The surface that this binder covers on its target, a hemerythrin-like domain-containing protein from an Acidobacteriota bacterium, consists of a loop and neighbouring helices, with nonpolar side chains bordered by charged ones. The binder is a 67-residue minibinder that meets it with strands and loops. All structures here are models, and the binding effects are predicted from them, not measured.

Target sequence: MANQCIQHLLEEHRAAERVLDAFDAFLDRLEASPAWTAAHEEAFAPIRAFLAGHWPAHRQKEEQLFFPVLEAFLPRDAGPLEVLRGEFEEIAGETDRVLLSANLIAHGGVHAKTLHAFQRAARALCQLLRDHIYKVDRVLFPMVARQLPPEKDGELLAAMHAAGRSRATAGFRMRSS

Starting binder: NDKEKFSEKDAKLVRRKLGVDEDKEVKKVEIGGKIFIKVKSDNPAYWRLLAVVPEEDFKKGKFSPLR

Modelled complex:
Amino acid sequence: MANQCIQHLLEEHRAAERVLDAFDAFLDRLEASPAWTAAHEEAFAPIRAFLAGHWPAHRQKEEQLFFPVLEAFLPRDAGPLEVLRGEFEEIAGETDRVLLSANLIAHGGVHAKTLHAFQRAARALCQLLRDHIYKVDRVLFPMVARQLPPEKDGELLAAMHAAGRSRATAGFRMRSS
Amino acid sequence: NDKEKFSEKDAKLVRRKLGVDEDKEVKKVEIGGKIFIKVKSDNPAYWRLLAVVPEEDFKKGKFSPLR
């Protein structure tokens, strides 16, 4: 069954996984040769954009648009939805730690304590994101794939596209939308 | 609450089958003929979803972790 809103979220999961692979490679290089040069900032820029923009937009689609569909037959505050909502908060916390420590390194230099904090938070974050994506792909999407009428699917897809545009232009309201 | 608790026997089975330490809190939610099994993470503010098991497979002890 081809649900367009699920396909949209799956494509974002595949894109996220590519960013996580790049993040792991960045972390491997950092562990092998501790330094934070202009080349590191250039390599980290797309990872920062993902963490600060693309992932929060994706979370909004899952939590605010997709999860309500599941609430027709899953409890909101127990079971998988409870767990995955907690994961969103856990991911947000590690994201904050990653971005803070990256800023401290970029402005204050490479210090062992700050570098360790960055690497610990980054590895935890990558694992959390991969595990979250796996559960949504393998547990949640199958529950909906045969239950979502085409009209509702179309409405959700449109809302997901609108949510992505709105978040991408937040603070920049001079462009088309 | 009490619906989410395993019996002592079932909790031991779940911990053994899913590789969970004896001191970790395990709970369930029964929905649509399936049992969703969660465990308290190392950070006790959060849960981890460990398994989604058809009730008949659970009764037979035939289940494994999601990952």

Each variant is made from, and compared with, the parent sequence, meaning the best design so far. Below, residues numbered up to 67 are the binder's, and higher numbers are the target's.

Binder Gly32, in a loop, has no steady target contact. Assume glycine 32 to leucine is introduced. Is binding predicted to drop?

Result: No, it is predicted to rise, and this variant becomes the parent sequence. Leu32 grazes target Leu74 and Met143, while Val29, Ile31 and Lys38 lose some packing. The leucine may extend the nonpolar surface or stiffen the loop.

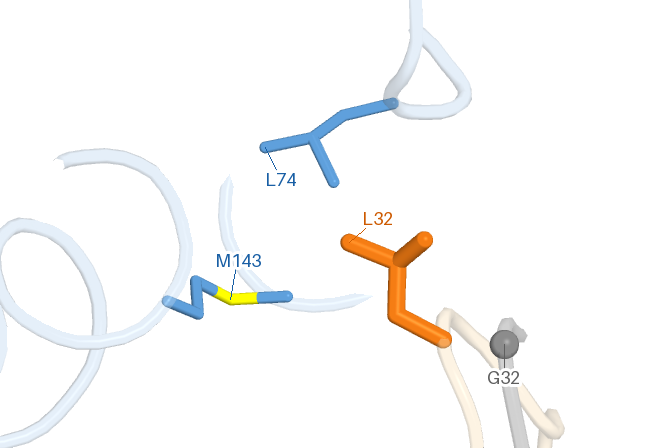
Glycine 32 to leucine near target Leu74 and Met143, with the old residue gray, the new one orange and the target's residues blue. Throughout, dashed lines are the polar contacts of just the one model drawn; the description keeps to bonds found in a majority of the models.

On the binder's strands, Val29 touches Ala78, and Phe36 lies against Pro80 and Met143. Loop residue Leu66 contacts Lys135 and Val139, and its backbone hydrogen-bonds to Tyr134. Are valine 29 to methionine, phenylalanine 36 to tyrosine and leucine 66 to phenylalanine together positive, negative or null for affinity?

Result: Strongly negative, by prediction. The variant cannot be placed reliably on the target. Larger side chains may crowd the interface, but none can be blamed individually.

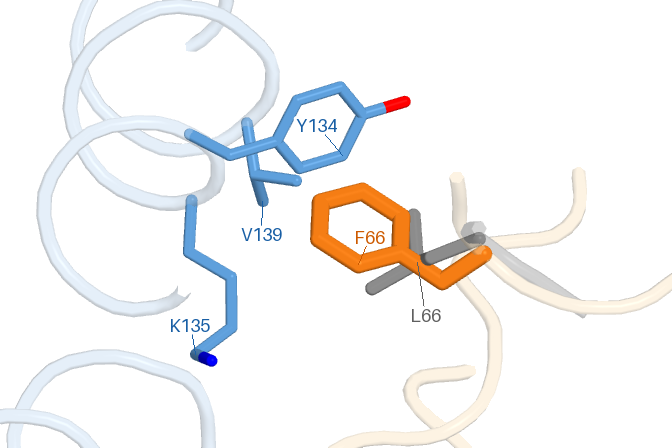
Leucine 66 to phenylalanine, overlaid on the parent's pose, with target Tyr134, Lys135 and Val139.

Loop residue Glu4 only brushes target Ala78. How is the thermodynamic favourability of binding affected by glutamate 4 to isoleucine?

Result: It is predicted to go down sharply. Ile4 makes no lasting contact, Tyr46 gains Glu89, and Leu66 loses its backbone hydrogen bond to Tyr134. These shifts do not readily explain so large a loss.

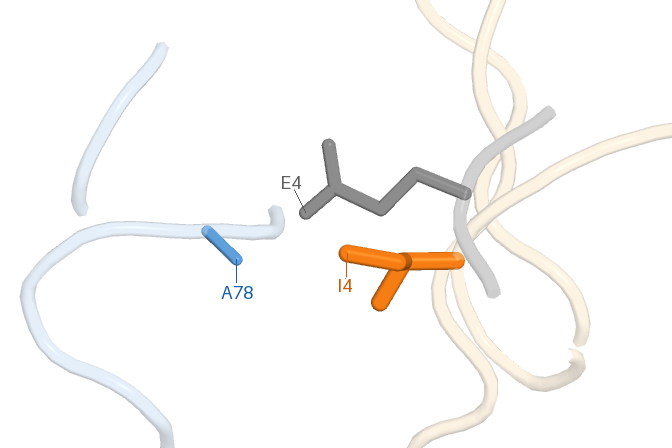
Glutamate 4 to isoleucine beside target Ala78.

Lys38, on the second strand, forms a salt bridge with Glu82. In the loops, Tyr46 rests on Gly86 and Glu90, while Phe63 has no steady target partner. Do lysine 38 to glutamine, tyrosine 46 to phenylalanine and phenylalanine 63 to isoleucine improve, impair or maintain binding?

Result: They are predicted to improve it, and all three are carried forward. Gln38 hydrogen-bonds to Glu82 and the Gly79 backbone and nestles against Gly79 and Val83. Phe46 adds contact with Glu89, and Val29 regains Gly79. Glu82 also gains a salt bridge from Lys27 and a hydrogen bond from Trp47. This richer polar network may explain the gain, though no substitution is isolated.

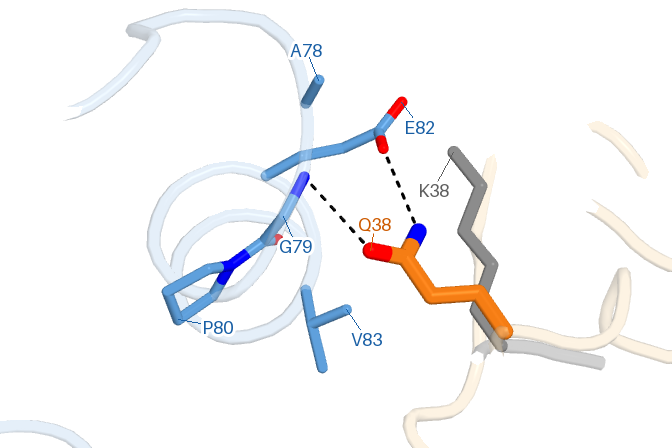
Lysine 38 to glutamine with target Gly79, Glu82 and Val83.

Helix residues Ala11 and Lys12 and loop residue Pro44 make no steady contact with the target. Would alanine 11 to isoleucine, lysine 12 to glutamate and proline 44 to glycine tighten or loosen the grip?

Result: Tighten it, as modelled, and all three join the parent sequence. The new residues do not engage the target either, so contacts leave the gain unexplained. An effect on the binder's own fold is possible.

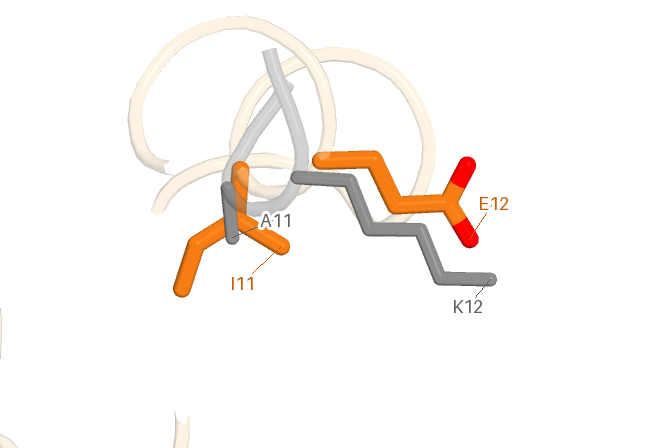
Alanine 11 to isoleucine and lysine 12 to glutamate, with no target residue near enough to draw.

Val52, on the third strand, sits against target Val139. Assume valine 52 to leucine is introduced. Is binding predicted to drop?

Result: Yes, it is predicted to drop steeply. Leu52 still meets Val139, but Val29 loses Gly79, and Lys27 gains a hydrogen bond to the Asp77 backbone. Perhaps the longer side chain fits poorly, or the strand prefers valine's branching near the backbone.

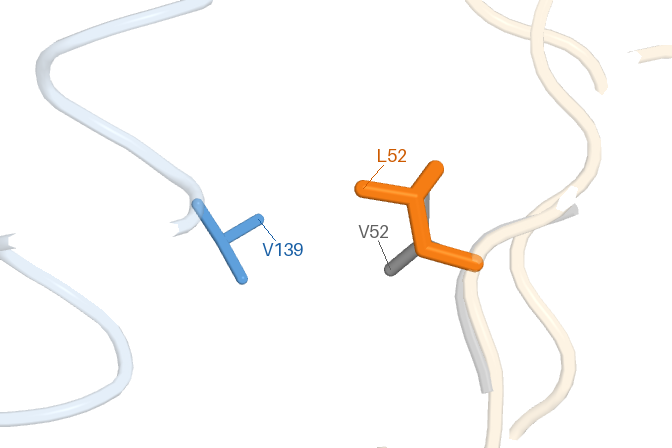
Valine 52 to leucine against target Val139.

First-strand Lys27 pairs with Glu82. Phe36 covers Pro80, Val139 and Met143, and Phe46 covers Gly86, Glu89 and Glu90. Do lysine 27 to asparagine, phenylalanine 36 to leucine and phenylalanine 46 to threonine rate as positive, negative or null for affinity?

Result: The prediction is heavily negative. Asn27 loses the salt bridge, Leu36 reaches only Gly79 and Pro80, and Thr46 only Gly86. Gln38 lets go of Glu82 and Val83, although Lys3 picks up Asp77 and Glu82. Lost aromatic coverage and a disturbed polar network may both contribute.

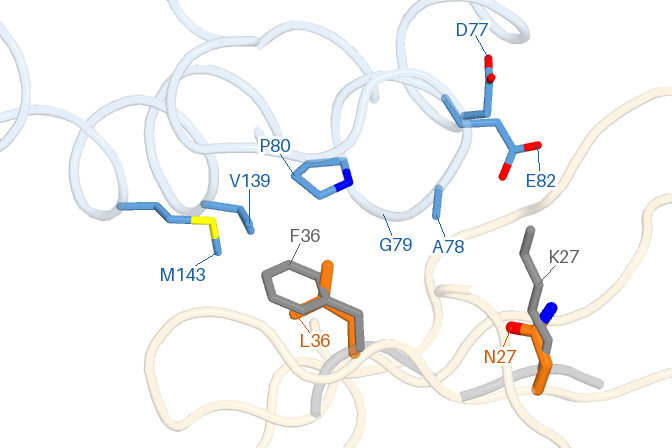
Phenylalanine 36 to leucine and lysine 27 to asparagine with target Pro80, Glu82, Val139 and Met143.

Ile31, on the first strand, touches Pro75 and Met143. How does isoleucine 31 to leucine affect the favourability of binding?

Result: It is predicted to be about the same, and the parent sequence keeps isoleucine. Leu31 retains Pro75, Leu32 settles onto Met143, and Lys27 adds Asp77 and Ala78. These neighbours plausibly offset the Met143 contact that position 31 gives up.

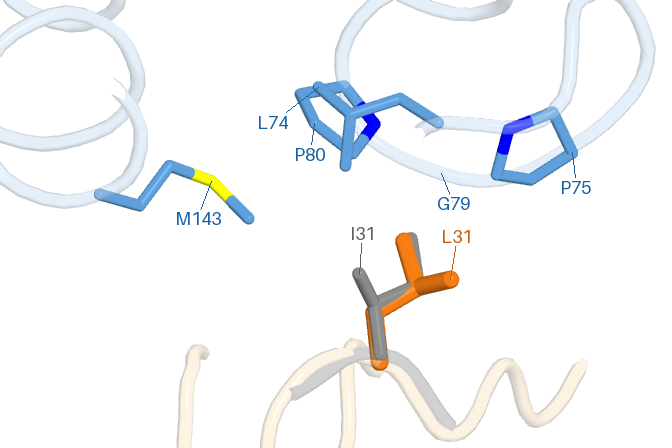
Isoleucine 31 to leucine near target Leu74, Pro75 and Met143.

Glu4 skims Ala78, Gln38 engages Gly79, Glu82 and Val83, and Leu66 lies against Tyr134, Lys135 and Val139. Would glutamate 4 to leucine, glutamine 38 to valine and leucine 66 to isoleucine improve, impair or maintain binding?

Result: They are expected to impair it greatly. Leu4 has no stable contact, and Val38 just reaches Val83. Ile66 retains packing only with Val139, though its backbone hydrogen-bonds to Tyr134. Losing glutamine's hydrogen bonds may matter, but so may replacing Glu4, already costly with isoleucine.

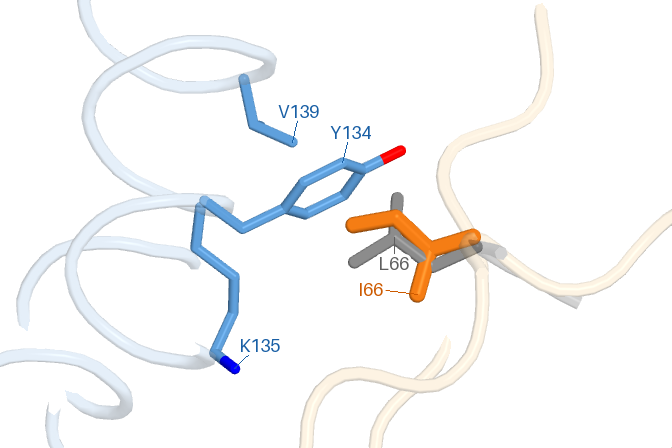
Leucine 66 to isoleucine with target Tyr134, Lys135 and Val139.

Ile31 has nonpolar partners in Pro75 and Met143. Would isoleucine 31 to arginine tighten or loosen the grip?

Result: Neither, by prediction, so it is not kept. Arg31 lies along Leu74 and Pro75, and Leu32 packs against Phe73 and Met143, while Phe36 loses Val139 and Phe46 loses Glu89. Arginine's hydrocarbon stem can probably stand in for isoleucine or leucine here.

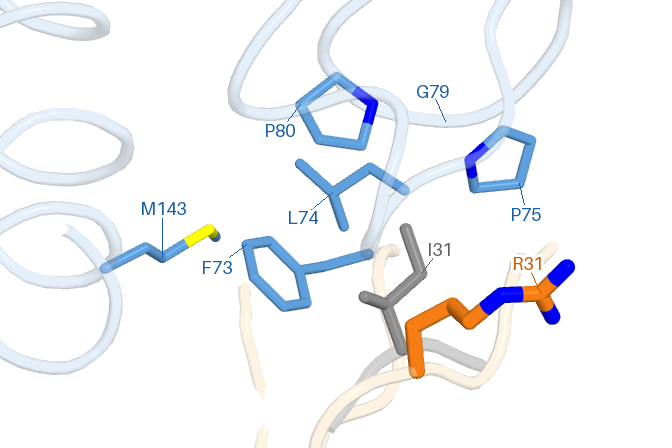
Isoleucine 31 to arginine near target Phe73, Leu74, Pro75 and Met143.

Phe36, on the second strand, spans Pro80, Val139 and Met143. Assume phenylalanine 36 to arginine is introduced. Is binding predicted to drop?

Result: Yes, the predicted drop is large, and no dependable bound arrangement emerges. The likely cause is a charge placed in a nonpolar patch with nothing to balance it.

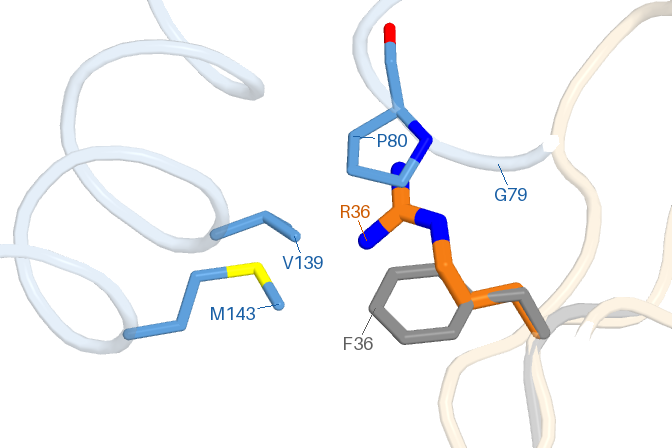
Phenylalanine 36 to arginine, overlaid on the parent's pose, with target Pro80, Val139 and Met143.

Arg48, on the third strand, forms a salt bridge with Glu90. Is arginine 48 to lysine positive, negative or null for affinity?

Result: Null, as far as the prediction shows, and arginine stays. Lys48 makes the same salt bridge, suggesting that either positive side chain serves.

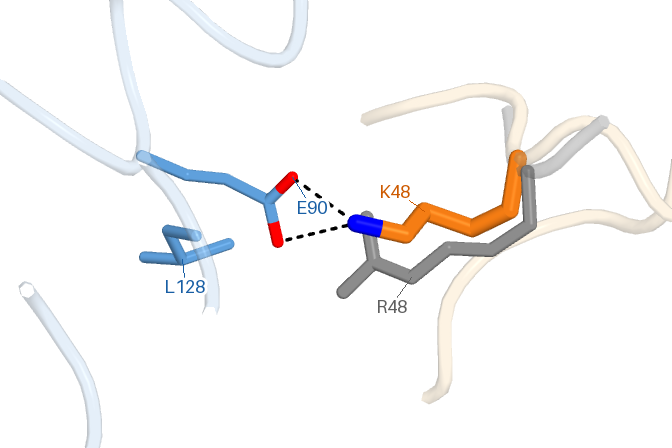
Arginine 48 to lysine with target Glu90 and Leu128.

Third-strand Trp47 leans on Glu82 and hydrogen-bonds to it. What does tryptophan 47 to asparagine do to the favourability of binding?

Result: It goes down in the model. Asn47 instead touches Val83 and Gly86 and hydrogen-bonds to Glu90, while Phe46 loses Gly86, Glu89 and Glu90. The large indole ring may both hold Glu82 and position its neighbour.

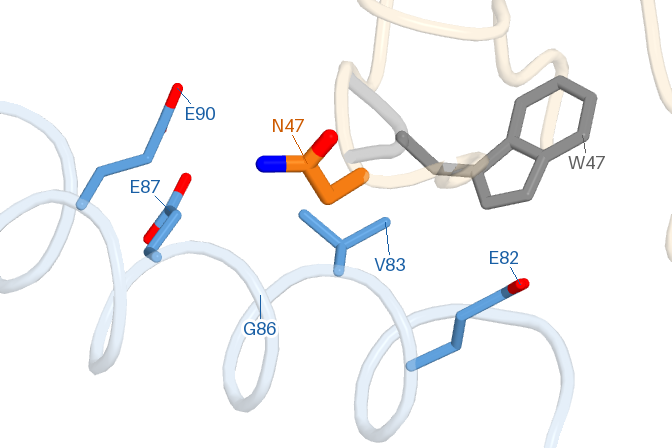
Tryptophan 47 to asparagine with target Glu82, Val83, Gly86 and Glu90.

Glu4 lightly touches Ala78, Leu32 grazes Leu74 and Met143, and Phe36 covers Pro80, Val139 and Met143. Do glutamate 4 to lysine, leucine 32 to threonine and phenylalanine 36 to leucine improve, impair or maintain binding?

Result: They are predicted to impair it. Lys4 and Thr32 lack steady contacts, Leu36 trades Val139 for Gly79, and Ile31 loses Met143. Thinner nonpolar coverage is one possible cause, and the charge reversal at position 4 another.

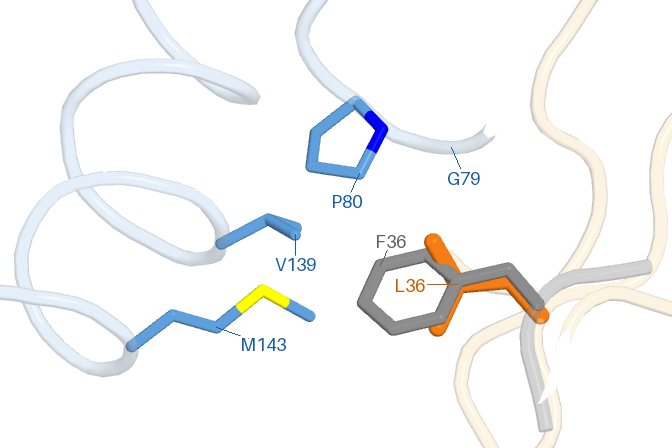
Phenylalanine 36 to leucine with target Gly79, Pro80, Val139 and Met143.

Ile31 meets Pro75 and Met143, Phe36 spans Pro80, Val139 and Met143, and Phe46 rests on Gly86, Glu89 and Glu90. Would isoleucine 31 to methionine, phenylalanine 36 to tyrosine and phenylalanine 46 to asparagine tighten or loosen the grip?

Result: Loosen it, as computed. Met31 adds Leu74, but Tyr36 misses Val139 and Asn46 misses Glu89. The more polar side chains may pack less well, though their effects cannot be separated.

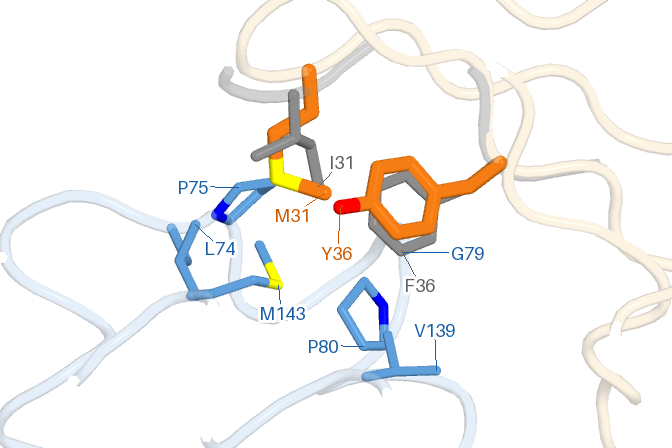
Isoleucine 31 to methionine and phenylalanine 36 to tyrosine with target Leu74, Pro75, Pro80, Val139 and Met143.

Leu66, near the binder's C-terminus, lies against Tyr134, Lys135 and Val139. Assume leucine 66 to alanine is introduced. Is binding predicted to drop?

Result: Yes, it is predicted to fall a long way. Ala66 holds none of those contacts, presumably because a methyl group is too short to reach.

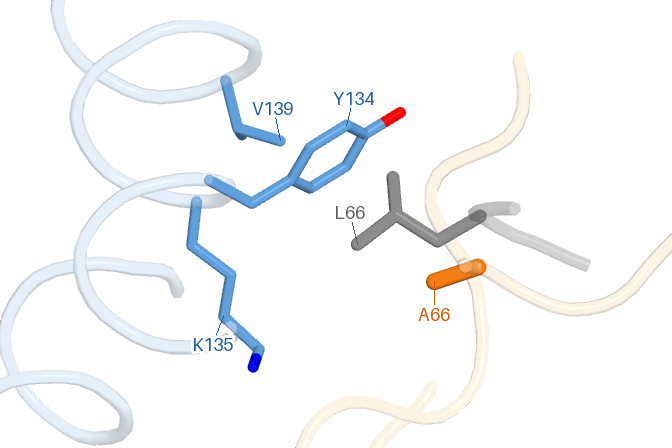
Leucine 66 to alanine with target Tyr134, Lys135 and Val139.

The best design overall carries Ile11, Glu12, Leu32, Gln38, Gly44, Phe46 and Ile63. It is predicted to bind far better than the start, with a confidently modelled interface.

Final binder: NDKEKFSEKDIELVRRKLGVDEDKEVKKVEILGKIFIQVKSDNGAFWRLLAVVPEEDFKKGKISPLR

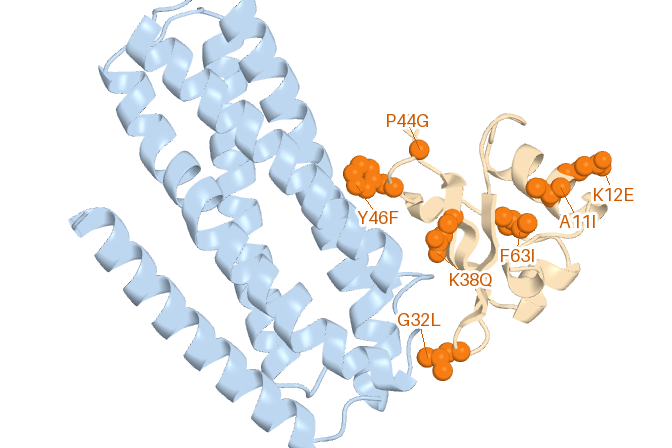
The final complex, with the target pale blue, the binder pale orange and side chains that differ from the start as orange spheres.

What does this target want from a binder?

The predictions favour closely fitted nonpolar side chains around target Val139: Phe36 reaching Pro80 and Met143, a compact Val52, and Leu66 extending to Tyr134 and Lys135. Leu32 helps at the margin, while position 31 tolerates leucine or arginine.

They also favour a design that surrounds target Glu82 with a positive Lys27 and hydrogen-bonding Gln38 and Trp47, lays Phe46 over Gly86, and offers Glu90 a positive residue at position 48. Val29, Leu49 and the salt bridge from Arg67 to Asp131 complete the interface, though none is tested alone.

The predictions argue against arginine at 36, leucine at 52, alanine at 66 and asparagine at 47. Replacing Glu4 also calls for caution, since every variant that does so fares worse despite its faint contact with the target.